Target, an (Fe-S)-binding protein from Terrisporobacter sp., possibly a single domain of it: MFLKSIELTFMQPSISQTNNIRIRGEFTTSIEGLFPYLNTYLKDGIYNKEASTLTFVYNSKIINLQKDEVIVSKISSKVDAIETLEYIKYIINDCYDKKSEITPNYNSKNLISAVDIYEYLPKINCGKCGVTTCLAFADKLMKGQFNPNRCVHLYEVSNKDNKEEVENMVLALGYYL

Starting design, a minibinder of 63 residues: NKKIKKEIKEIIKILDYIREFLISLYQKYKKEGDPDSYFVQQALLVLIMIVQEIYDFFAKLLQ

Co-folded model of the target and the binder:
Amino acid sequence: MFLKSIELTFMQPSISQTNNIRIRGEFTTSIEGLFPYLNTYLKDGIYNKEASTLTFVYNSKIINLQKDEVIVSKISSKVDAIETLEYIKYIINDCYDKKSEITPNYNSKNLISAVDIYEYLPKINCGKCGVTTCLAFADKLMKGQFNPNRCVHLYEVSNKDNKEEVENMVLALGYYL
Amino acid sequence: NKKIKKEIKEIIKILDYIREFLISLYQKYKKEGDPDSYFVQQALLVLIMIVQEIYDFFAKLLQ
């Protein structure tokens, strides 16, 4: 078995009953060499070759694969976390076992546009982030040039859900928070 | 000059309407998911960002 286990190393505390918990799981083996094969295996994934990350969606959860760990967003409970990590382990091992049947794709694949990010921004065009409009800010985020925290309004408590969506898209593009 | 600045503000209003219309059209096609609309979706993204650059040019003239 290529990937023997995924150890849950972080689980975001939940104060309310929401399906918006982020977790981290550490791999027993690096999966970096498998990314070109996963890029073919997962039809709707986002592959950032330079950052060595691949993101896909499963059961409404956002799964961000890195070389030594996975970050999963929109987890609902610890049971959900454990089941999701077991699914991720299965997918990685199934891809590995079928490696000889898979034509690897070494090209980056991006399915997130600036307009997709813009949907969740405050859209007040205040300019506090350093660009004139929220769409220009979304473009900077899509290109990895700005951190989401430049938008002070996005980080207000009333915008918690939108903040999580923007952070998830930035992670999916292969950029850090 | 007040007259010039007033005209620039009117241009910005027009660009803002065009940009939001193009965004709404892109979002409609993307939500509908028709594979035949993929090229139009990509063309709309290019056009939206061009309009944003023109908007930024005129916005800087008011500074």

The site comprised a helical stretch of the target bearing Val115, Asp116, Tyr118 and Glu119, a second bearing Leu135 and Asp139, and loop residues including Ser113, Thr132 and Thr133. The binder's first helix lay mainly against Val115 and its neighbours, while its second ran from Val115 across Leu135 to the threonines. Below, residues numbered above 100 belong to the target, and all others to the binder.

All structures and binding outcomes here were computed rather than measured. Each step made substitutions in the baseline, the best design up to that point.

## Step 1: Y26K+Q27F

The Y26K+Q27F variant was predicted to lose much of its affinity for the target. On the binder's first helix, Tyr26 had hydrogen-bonded to the target's Ser113, and both it and Gln27 had rested against Val115. The variant could not be placed reliably, so its contacts were unknown. A flexible lysine plausibly covered the valine less well than a ring.

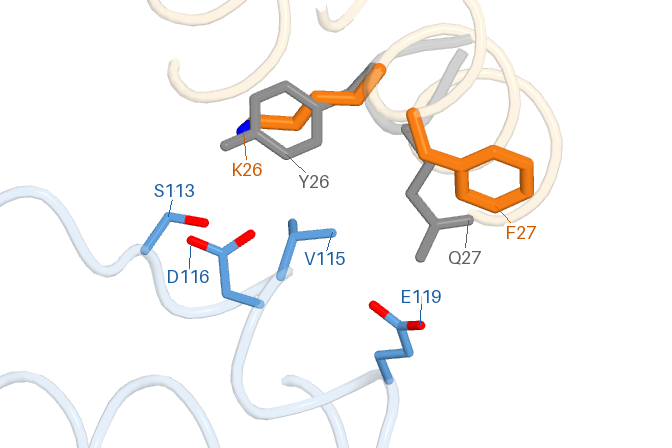
Y26K+Q27F laid onto the baseline pose near Ser113, Val115, Asp116 and Glu119, with old side chains gray, new ones orange and target residues blue. The close-ups each come from a single predicted structure, whose polar contacts are dashed; only those that persist from model to model count as bonds in the text.

## Step 2: Q52Y+Y55S

Relative to the baseline, Q52Y+Y55S made a far poorer predicted binder. On the second helix, Gln52 had hydrogen-bonded to the target's Thr133 and touched Leu135, while Tyr55 leaned on Thr133. No dependable pose emerged. Crowding at 52 or lost packing at 55 could have been responsible.

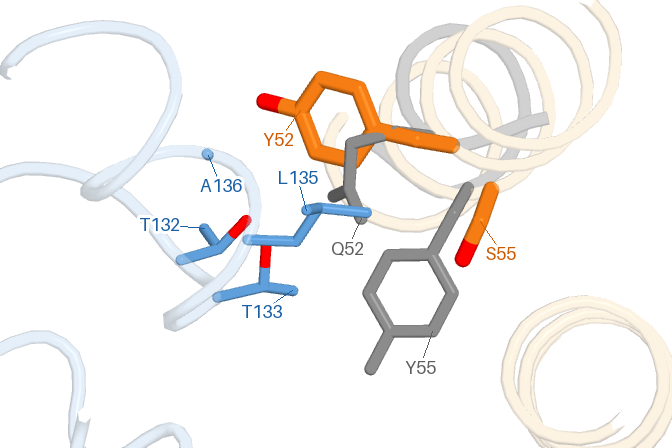
Q52Y+Y55S beside the target's Thr132, Thr133, Leu135 and Ala136.

## Step 3: Y26L+Y55K

With Y26L+Y55K, the binder was expected to bind much less strongly. Both tyrosines, one against the target's Val115 and the other against Thr133, were gone, and the model found no convincing arrangement. Leucine is hydrophobic like the ring it replaced, but has no hydroxyl to offer Ser113.

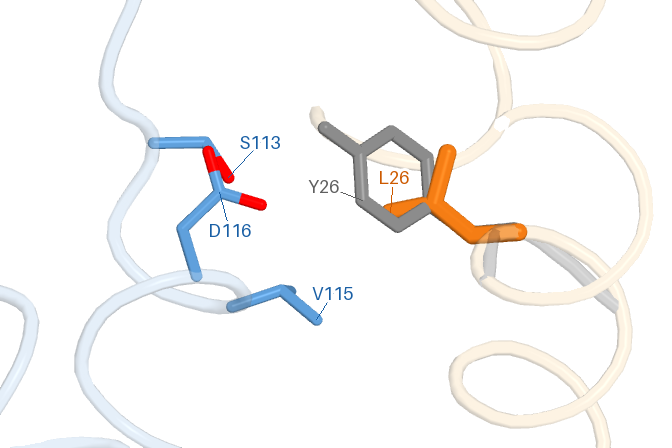
Y26L overlaid on the baseline pose beside the target's Ser113, Val115 and Asp116.

## Step 4: M49F+D56T

Against the baseline, M49F+D56T likely won on predicted binding. Phe49 kept methionine's contacts with the target's Leu135 and Asp139 and also reached Ala114. Thr56 gave up aspartate's hydrogen bond to Thr132 and made no lasting contact. A broad, rigid ring may have filled the space beside Leu135 better, although removing a negative charge could also have helped. Both substitutions entered the baseline.

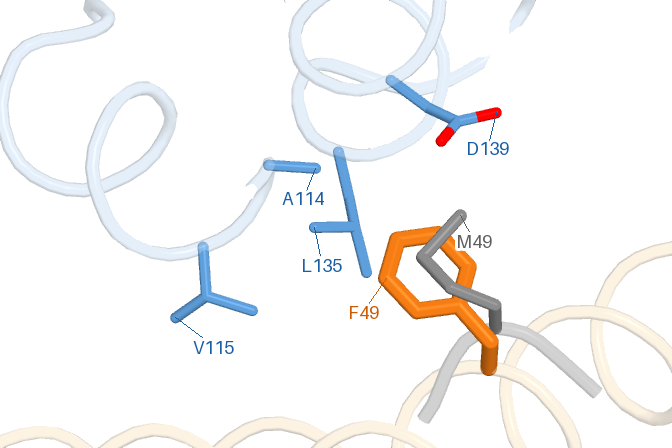
M49F among the target's Ala114, Val115, Leu135 and Asp139.

## Step 5: Y26I+Q52F

The Y26I+Q52F variant was computed to suffer a large loss of affinity. In the new baseline, Tyr26 hydrogen-bonded to the target's Asp116 as well as Ser113, and Gln52 still bonded to Thr133. Neither replacement side chain can form such bonds, which may explain why the binding geometry became uncertain.

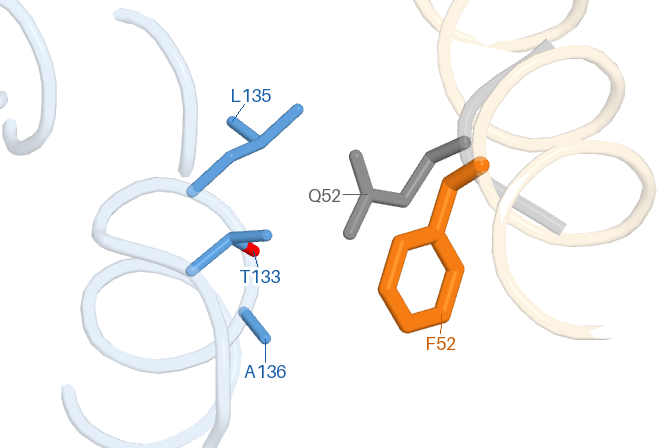
Q52F superimposed on the baseline pose near the target's Thr133, Leu135 and Ala136.

## Step 6: R19K+Q27F

R19K+Q27F made the design a better binder in the prediction. Arg19 had lain against the target's Leu135, whereas Lys19 hydrogen-bonded to Tyr118. Gln27 had only grazed Val115 and Glu119, but Phe27 settled against both and against Asp116. Tyr26 also gained packing on Asp116, and Thr56 on Thr132.

The ring at 27 probably gave fuller cover to this helix of the target, though its effect was not separated from that of Lys19. Its presence here also pointed to Y26K as the likelier problem in step 1. Both substitutions were carried forward.

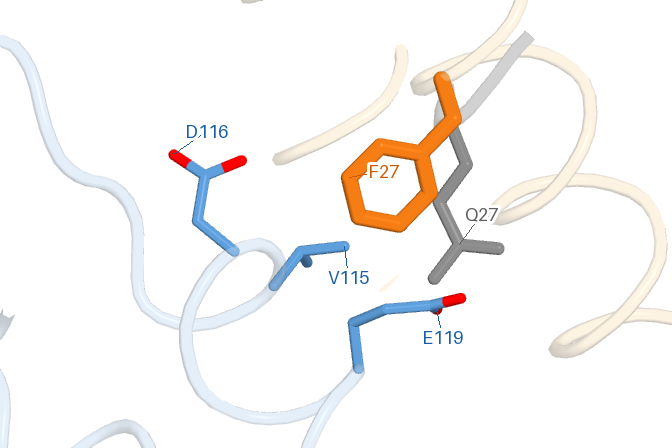
Q27F beside the target's Val115, Asp116 and Glu119.

## Step 7: Q52F+A59D

Edited by Q52F+A59D, the binder was predicted to hold the target far more weakly. Phe52 packed against the target's Tyr118 and Leu135 but abandoned Thr133, and position 59 made no stable contact before or after. Lys19 lost its bond to Tyr118, Tyr26 its packing on Asp116, and Tyr55 its contact with Thr133. Such scattered losses suggested that the bulky ring had shifted the binder.

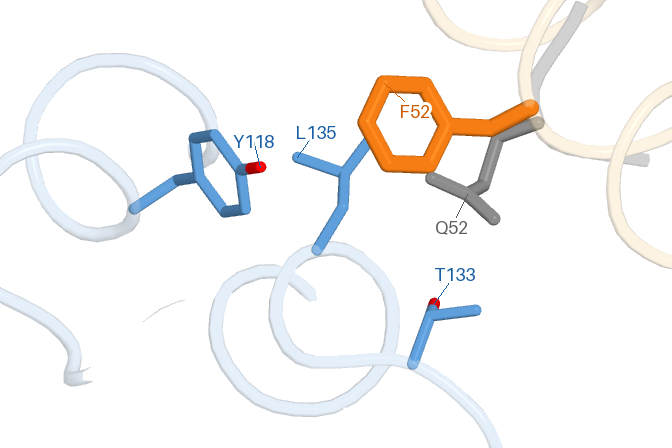
Q52F with the target's Tyr118, Thr133 and Leu135.

## Step 8: K30S+L45H

K30S+L45H likely lost to the baseline on modelled binding, by a wide margin. Lys30 had formed a salt bridge with the target's Asp116, and Leu45 had sat against Ser113 and Val115. No trustworthy complex was obtained. Serine cannot supply the positive charge, and histidine probably suited the valine's hydrocarbon surface less well.

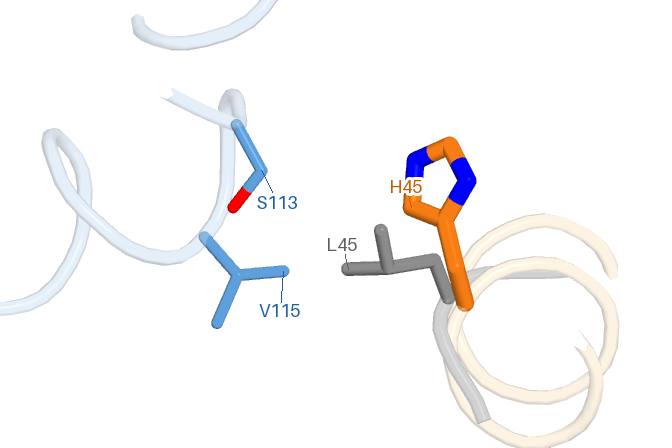
L45H placed on the baseline pose beside the target's Ser113 and Val115.

## Step 9: L45M+Q52K

The L45M+Q52K variant lost affinity heavily in the prediction, and its position on the target was unresolved. Methionine kept position 45 hydrophobic but changed the shape presented to the target's Val115. Lysine put a longer, positive side chain where Gln52 had met Thr133 and Leu135. Either might have spoiled the fit.

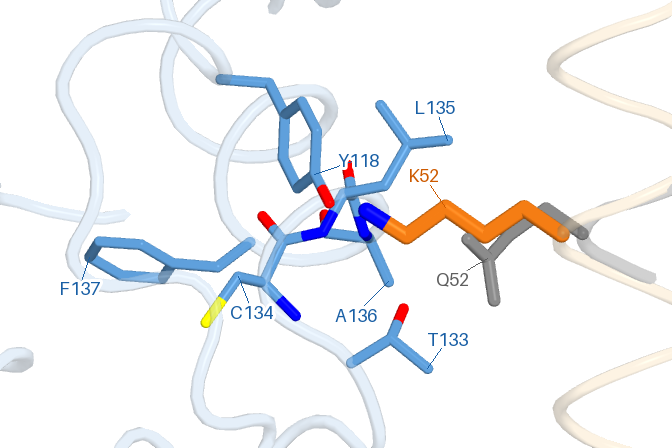
Q52K laid onto the baseline pose near the target's Tyr118, Thr133, Leu135 and Ala136.

## Step 10: E20F+A59V

Relative to the baseline, E20F+A59V gave a poorer predicted binder. Glu20 had accepted a hydrogen bond from the target's Tyr118, but neither Phe20 nor Val59 engaged the target consistently. The Lys19 bond to Tyr118 and the Thr56 contact with Thr132 also disappeared. Added hydrophobic surface apparently offered little where it found nothing to pack against.

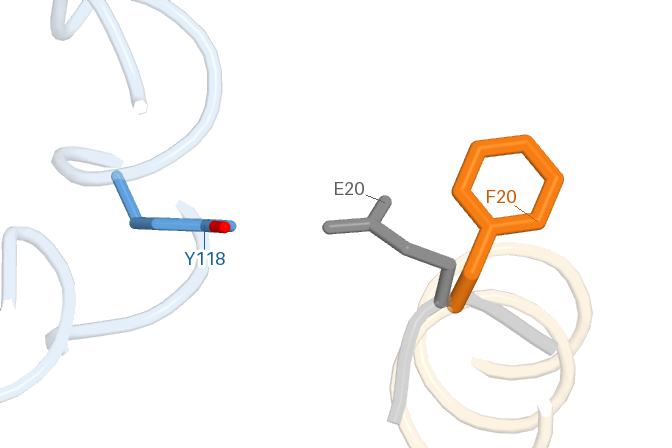
E20F near the target's Tyr118.

## Step 11: I23Y+Y55S

With I23Y+Y55S, binding was expected to be much weaker, and no clear pose remained. Ile23 had nestled against the target's Val115 and Tyr118, where tyrosine may have been too large. However, Y55S again removed the ring beside Thr133, so the loss could not be assigned to position 23.

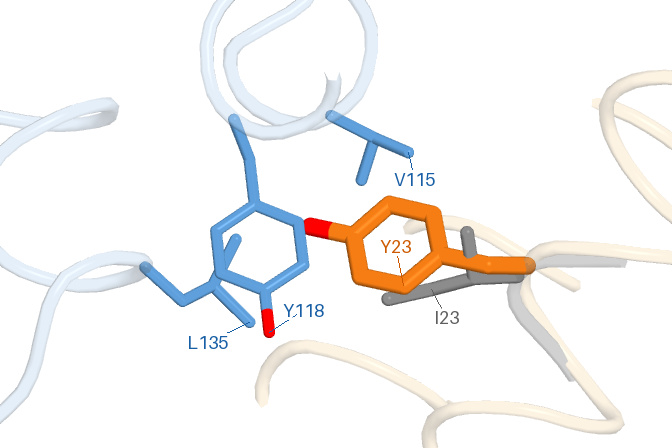
I23Y overlaid on the baseline pose among the target's Val115, Tyr118 and Leu135.

## Step 12: Y26E+F49Y

Against the baseline, Y26E+F49Y likely lost by a large margin in computed binding. The binder could not be located with confidence. Glutamate removed the ring covering the target's Val115 and would have brought negative charge near Asp116. Tyr49 added a hydroxyl to the ring beside Ala114 and Leu135, which could be costly if buried without a partner.

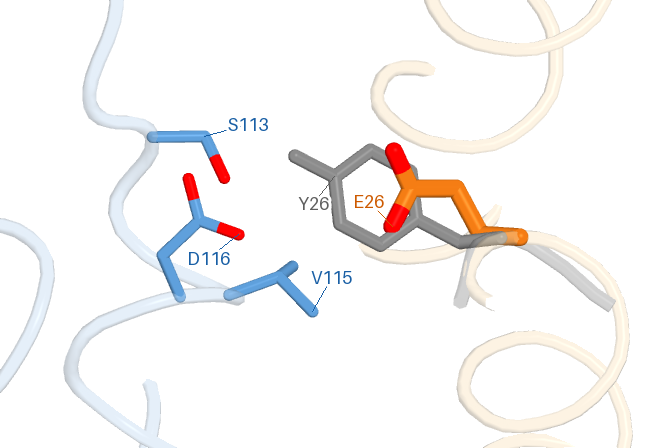
Y26E superimposed on the baseline pose near the target's Ser113, Val115 and Asp116.

## Step 13: K19I+F27Y

The K19I+F27Y variant was predicted to lose affinity. Ile19 gave up the bond to the target's Tyr118 and only brushed Leu135. Tyr27 still packed on Val115 and Glu119, and added hydrogen bonds to the backbone of Val115 and Asp116 and to the Asp116 side chain. Meanwhile, Tyr26 lost both its bond and its packing with Asp116. The tyrosines may have competed for that residue, so the new bonds came at a neighbour's expense.

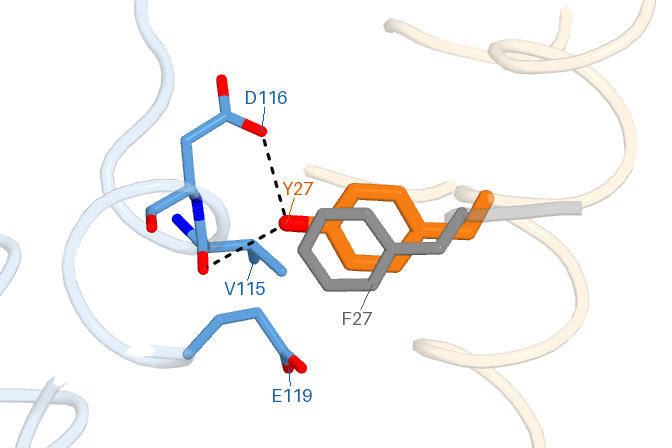
F27Y beside the target's Val115, Asp116 and Glu119.

## Step 14: I23V+I48T

I23V+I48T made the design a much poorer binder in the model, with no well-defined pose. Both isoleucines had pressed against the target's Val115, one from each binder helix. Valine is shorter, and threonine is both shorter and polar, so together they probably loosened the hydrophobic packing around it.

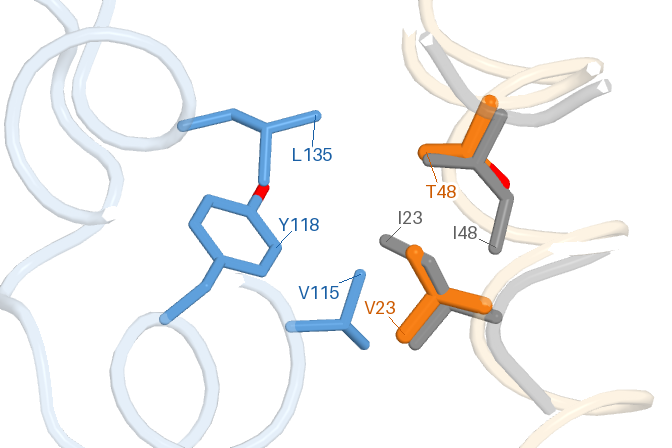
I23V+I48T around the target's Val115, Tyr118 and Leu135.

## Step 15: L45F+I48T

Carrying L45F+I48T, the binder was expected to bind far less strongly. Leu45 and Ile48, a helical turn apart, had both met the target's Val115. The variant's placement was unreliable, but enlarging one side chain while shrinking the other presumably failed to preserve the surface that fitted the valine.

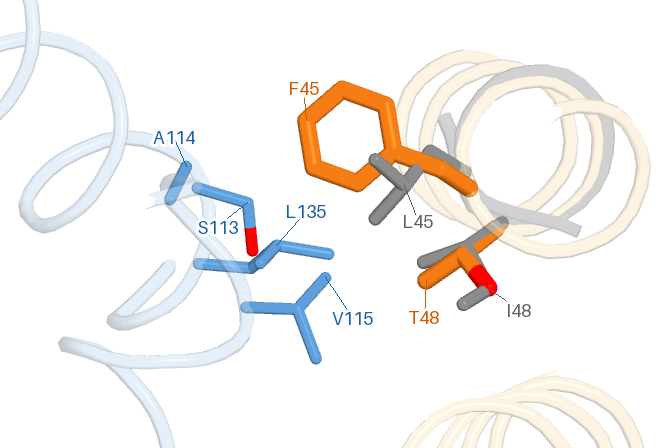
L45F+I48T placed on the baseline pose near the target's Ser113, Ala114, Val115 and Leu135.

## Step 16: Y26V+T56Q

Y26V+T56Q likely fell far behind the baseline on predicted binding, and yielded no credible complex. Valine could reproduce neither the reach of Tyr26 nor its bonds to the target's Ser113 and Asp116. Glutamine also lengthened the side chain resting on Thr132, but the recurring losses whenever Tyr26 was replaced made position 26 the stronger suspect.

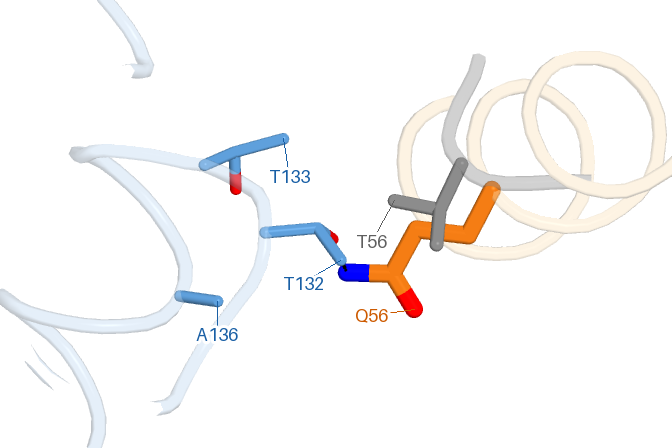
T56Q beside the target's Thr132, Thr133 and Ala136.

## Step 17: K19I+T56W

The K19I+T56W variant showed a large drop in computed affinity. Ile19 again exchanged a bond to the target's Tyr118 for a faint contact with Leu135. Trp56 scarcely met Thr132, where threonine had packed, and Gln52 lost its packing on Thr133. The loss exceeded that in step 13, which shared K19I, suggesting that tryptophan fitted this loop poorly.

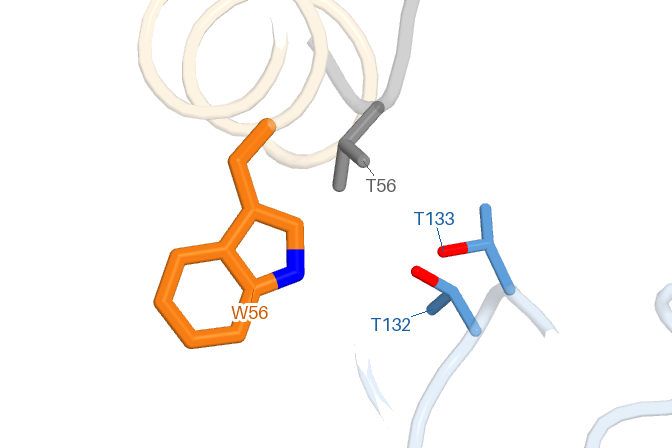
T56W next to the target's Thr132 and Thr133.

## Step 18: Q41V+Q52D

Relative to the baseline, Q41V+Q52D made a better predicted binder. Asp52 retained glutamine's hydrogen bond to the target's Thr133 and its packing on Thr133 and Leu135. Position 41 had no persistent target contact with either side chain. Tyr55 gained packing on Asn125, while Lys19 lost its bond to Tyr118. The shorter aspartate may have let the second helix settle closer, but the contacts did not fully explain the gain, and Val41 could have contributed indirectly. Both substitutions were kept.

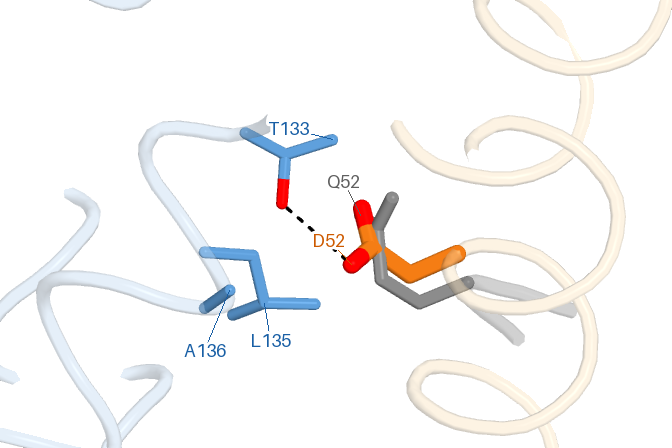
Q52D beside the target's Thr133, Leu135 and Ala136.

## The resulting design

The step 18 variant was the best overall, with a confidently modelled interface and far better predicted binding than the start. It carried R19K+Q27F+Q41V+M49F+Q52D+D56T.

Final sequence: NKKIKKEIKEIIKILDYIKEFLISLYFKYKKEGDPDSYFVVQALLVLIFIVDEIYTFFAKLLQ

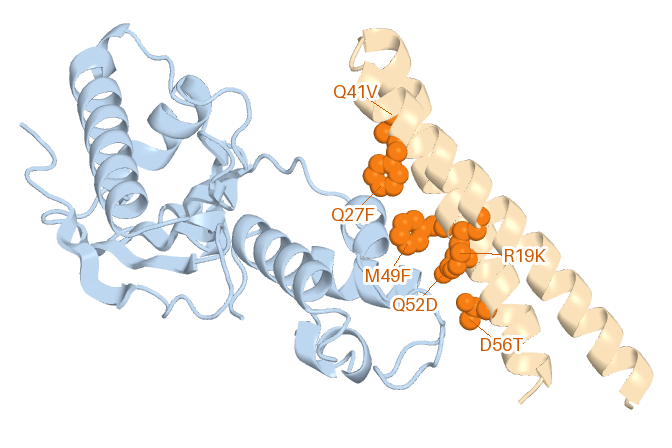
The whole final complex, with the target pale blue, the binder pale orange and side chains that differ from the start shown as orange spheres.

## What the target wanted

Because substitutions came in pairs, preferences at single positions remained inferences. Above all, the predictions favored close hydrophobic packing around the target's Val115, supplied by the binder's Ile23, Tyr26, Phe27, Leu45 and Ile48. Tyrosine at 26 combined that packing with hydrogen bonds to Ser113 and Asp116. Around this centre, they favored a positive Lys30 opposite Asp116, a hydrogen-bond acceptor such as Glu20 for Tyr118, and phenylalanine at 49 against Ala114 and Leu135.

At the target's loops, they favored a short polar side chain at 52 bonded to Thr133, a small threonine at 56 against Thr132, and Tyr55, which in the final model packed on Thr133 and hydrogen-bonded to Asn125. The Lys19 bond to Tyr118 appeared dispensable.

The predictions argued against replacing Tyr26 or Tyr55, reshaping the aliphatic residues around Val115, adding a hydroxyl to the rings at 27 or 49, and placing long or bulky side chains at 52 or 56.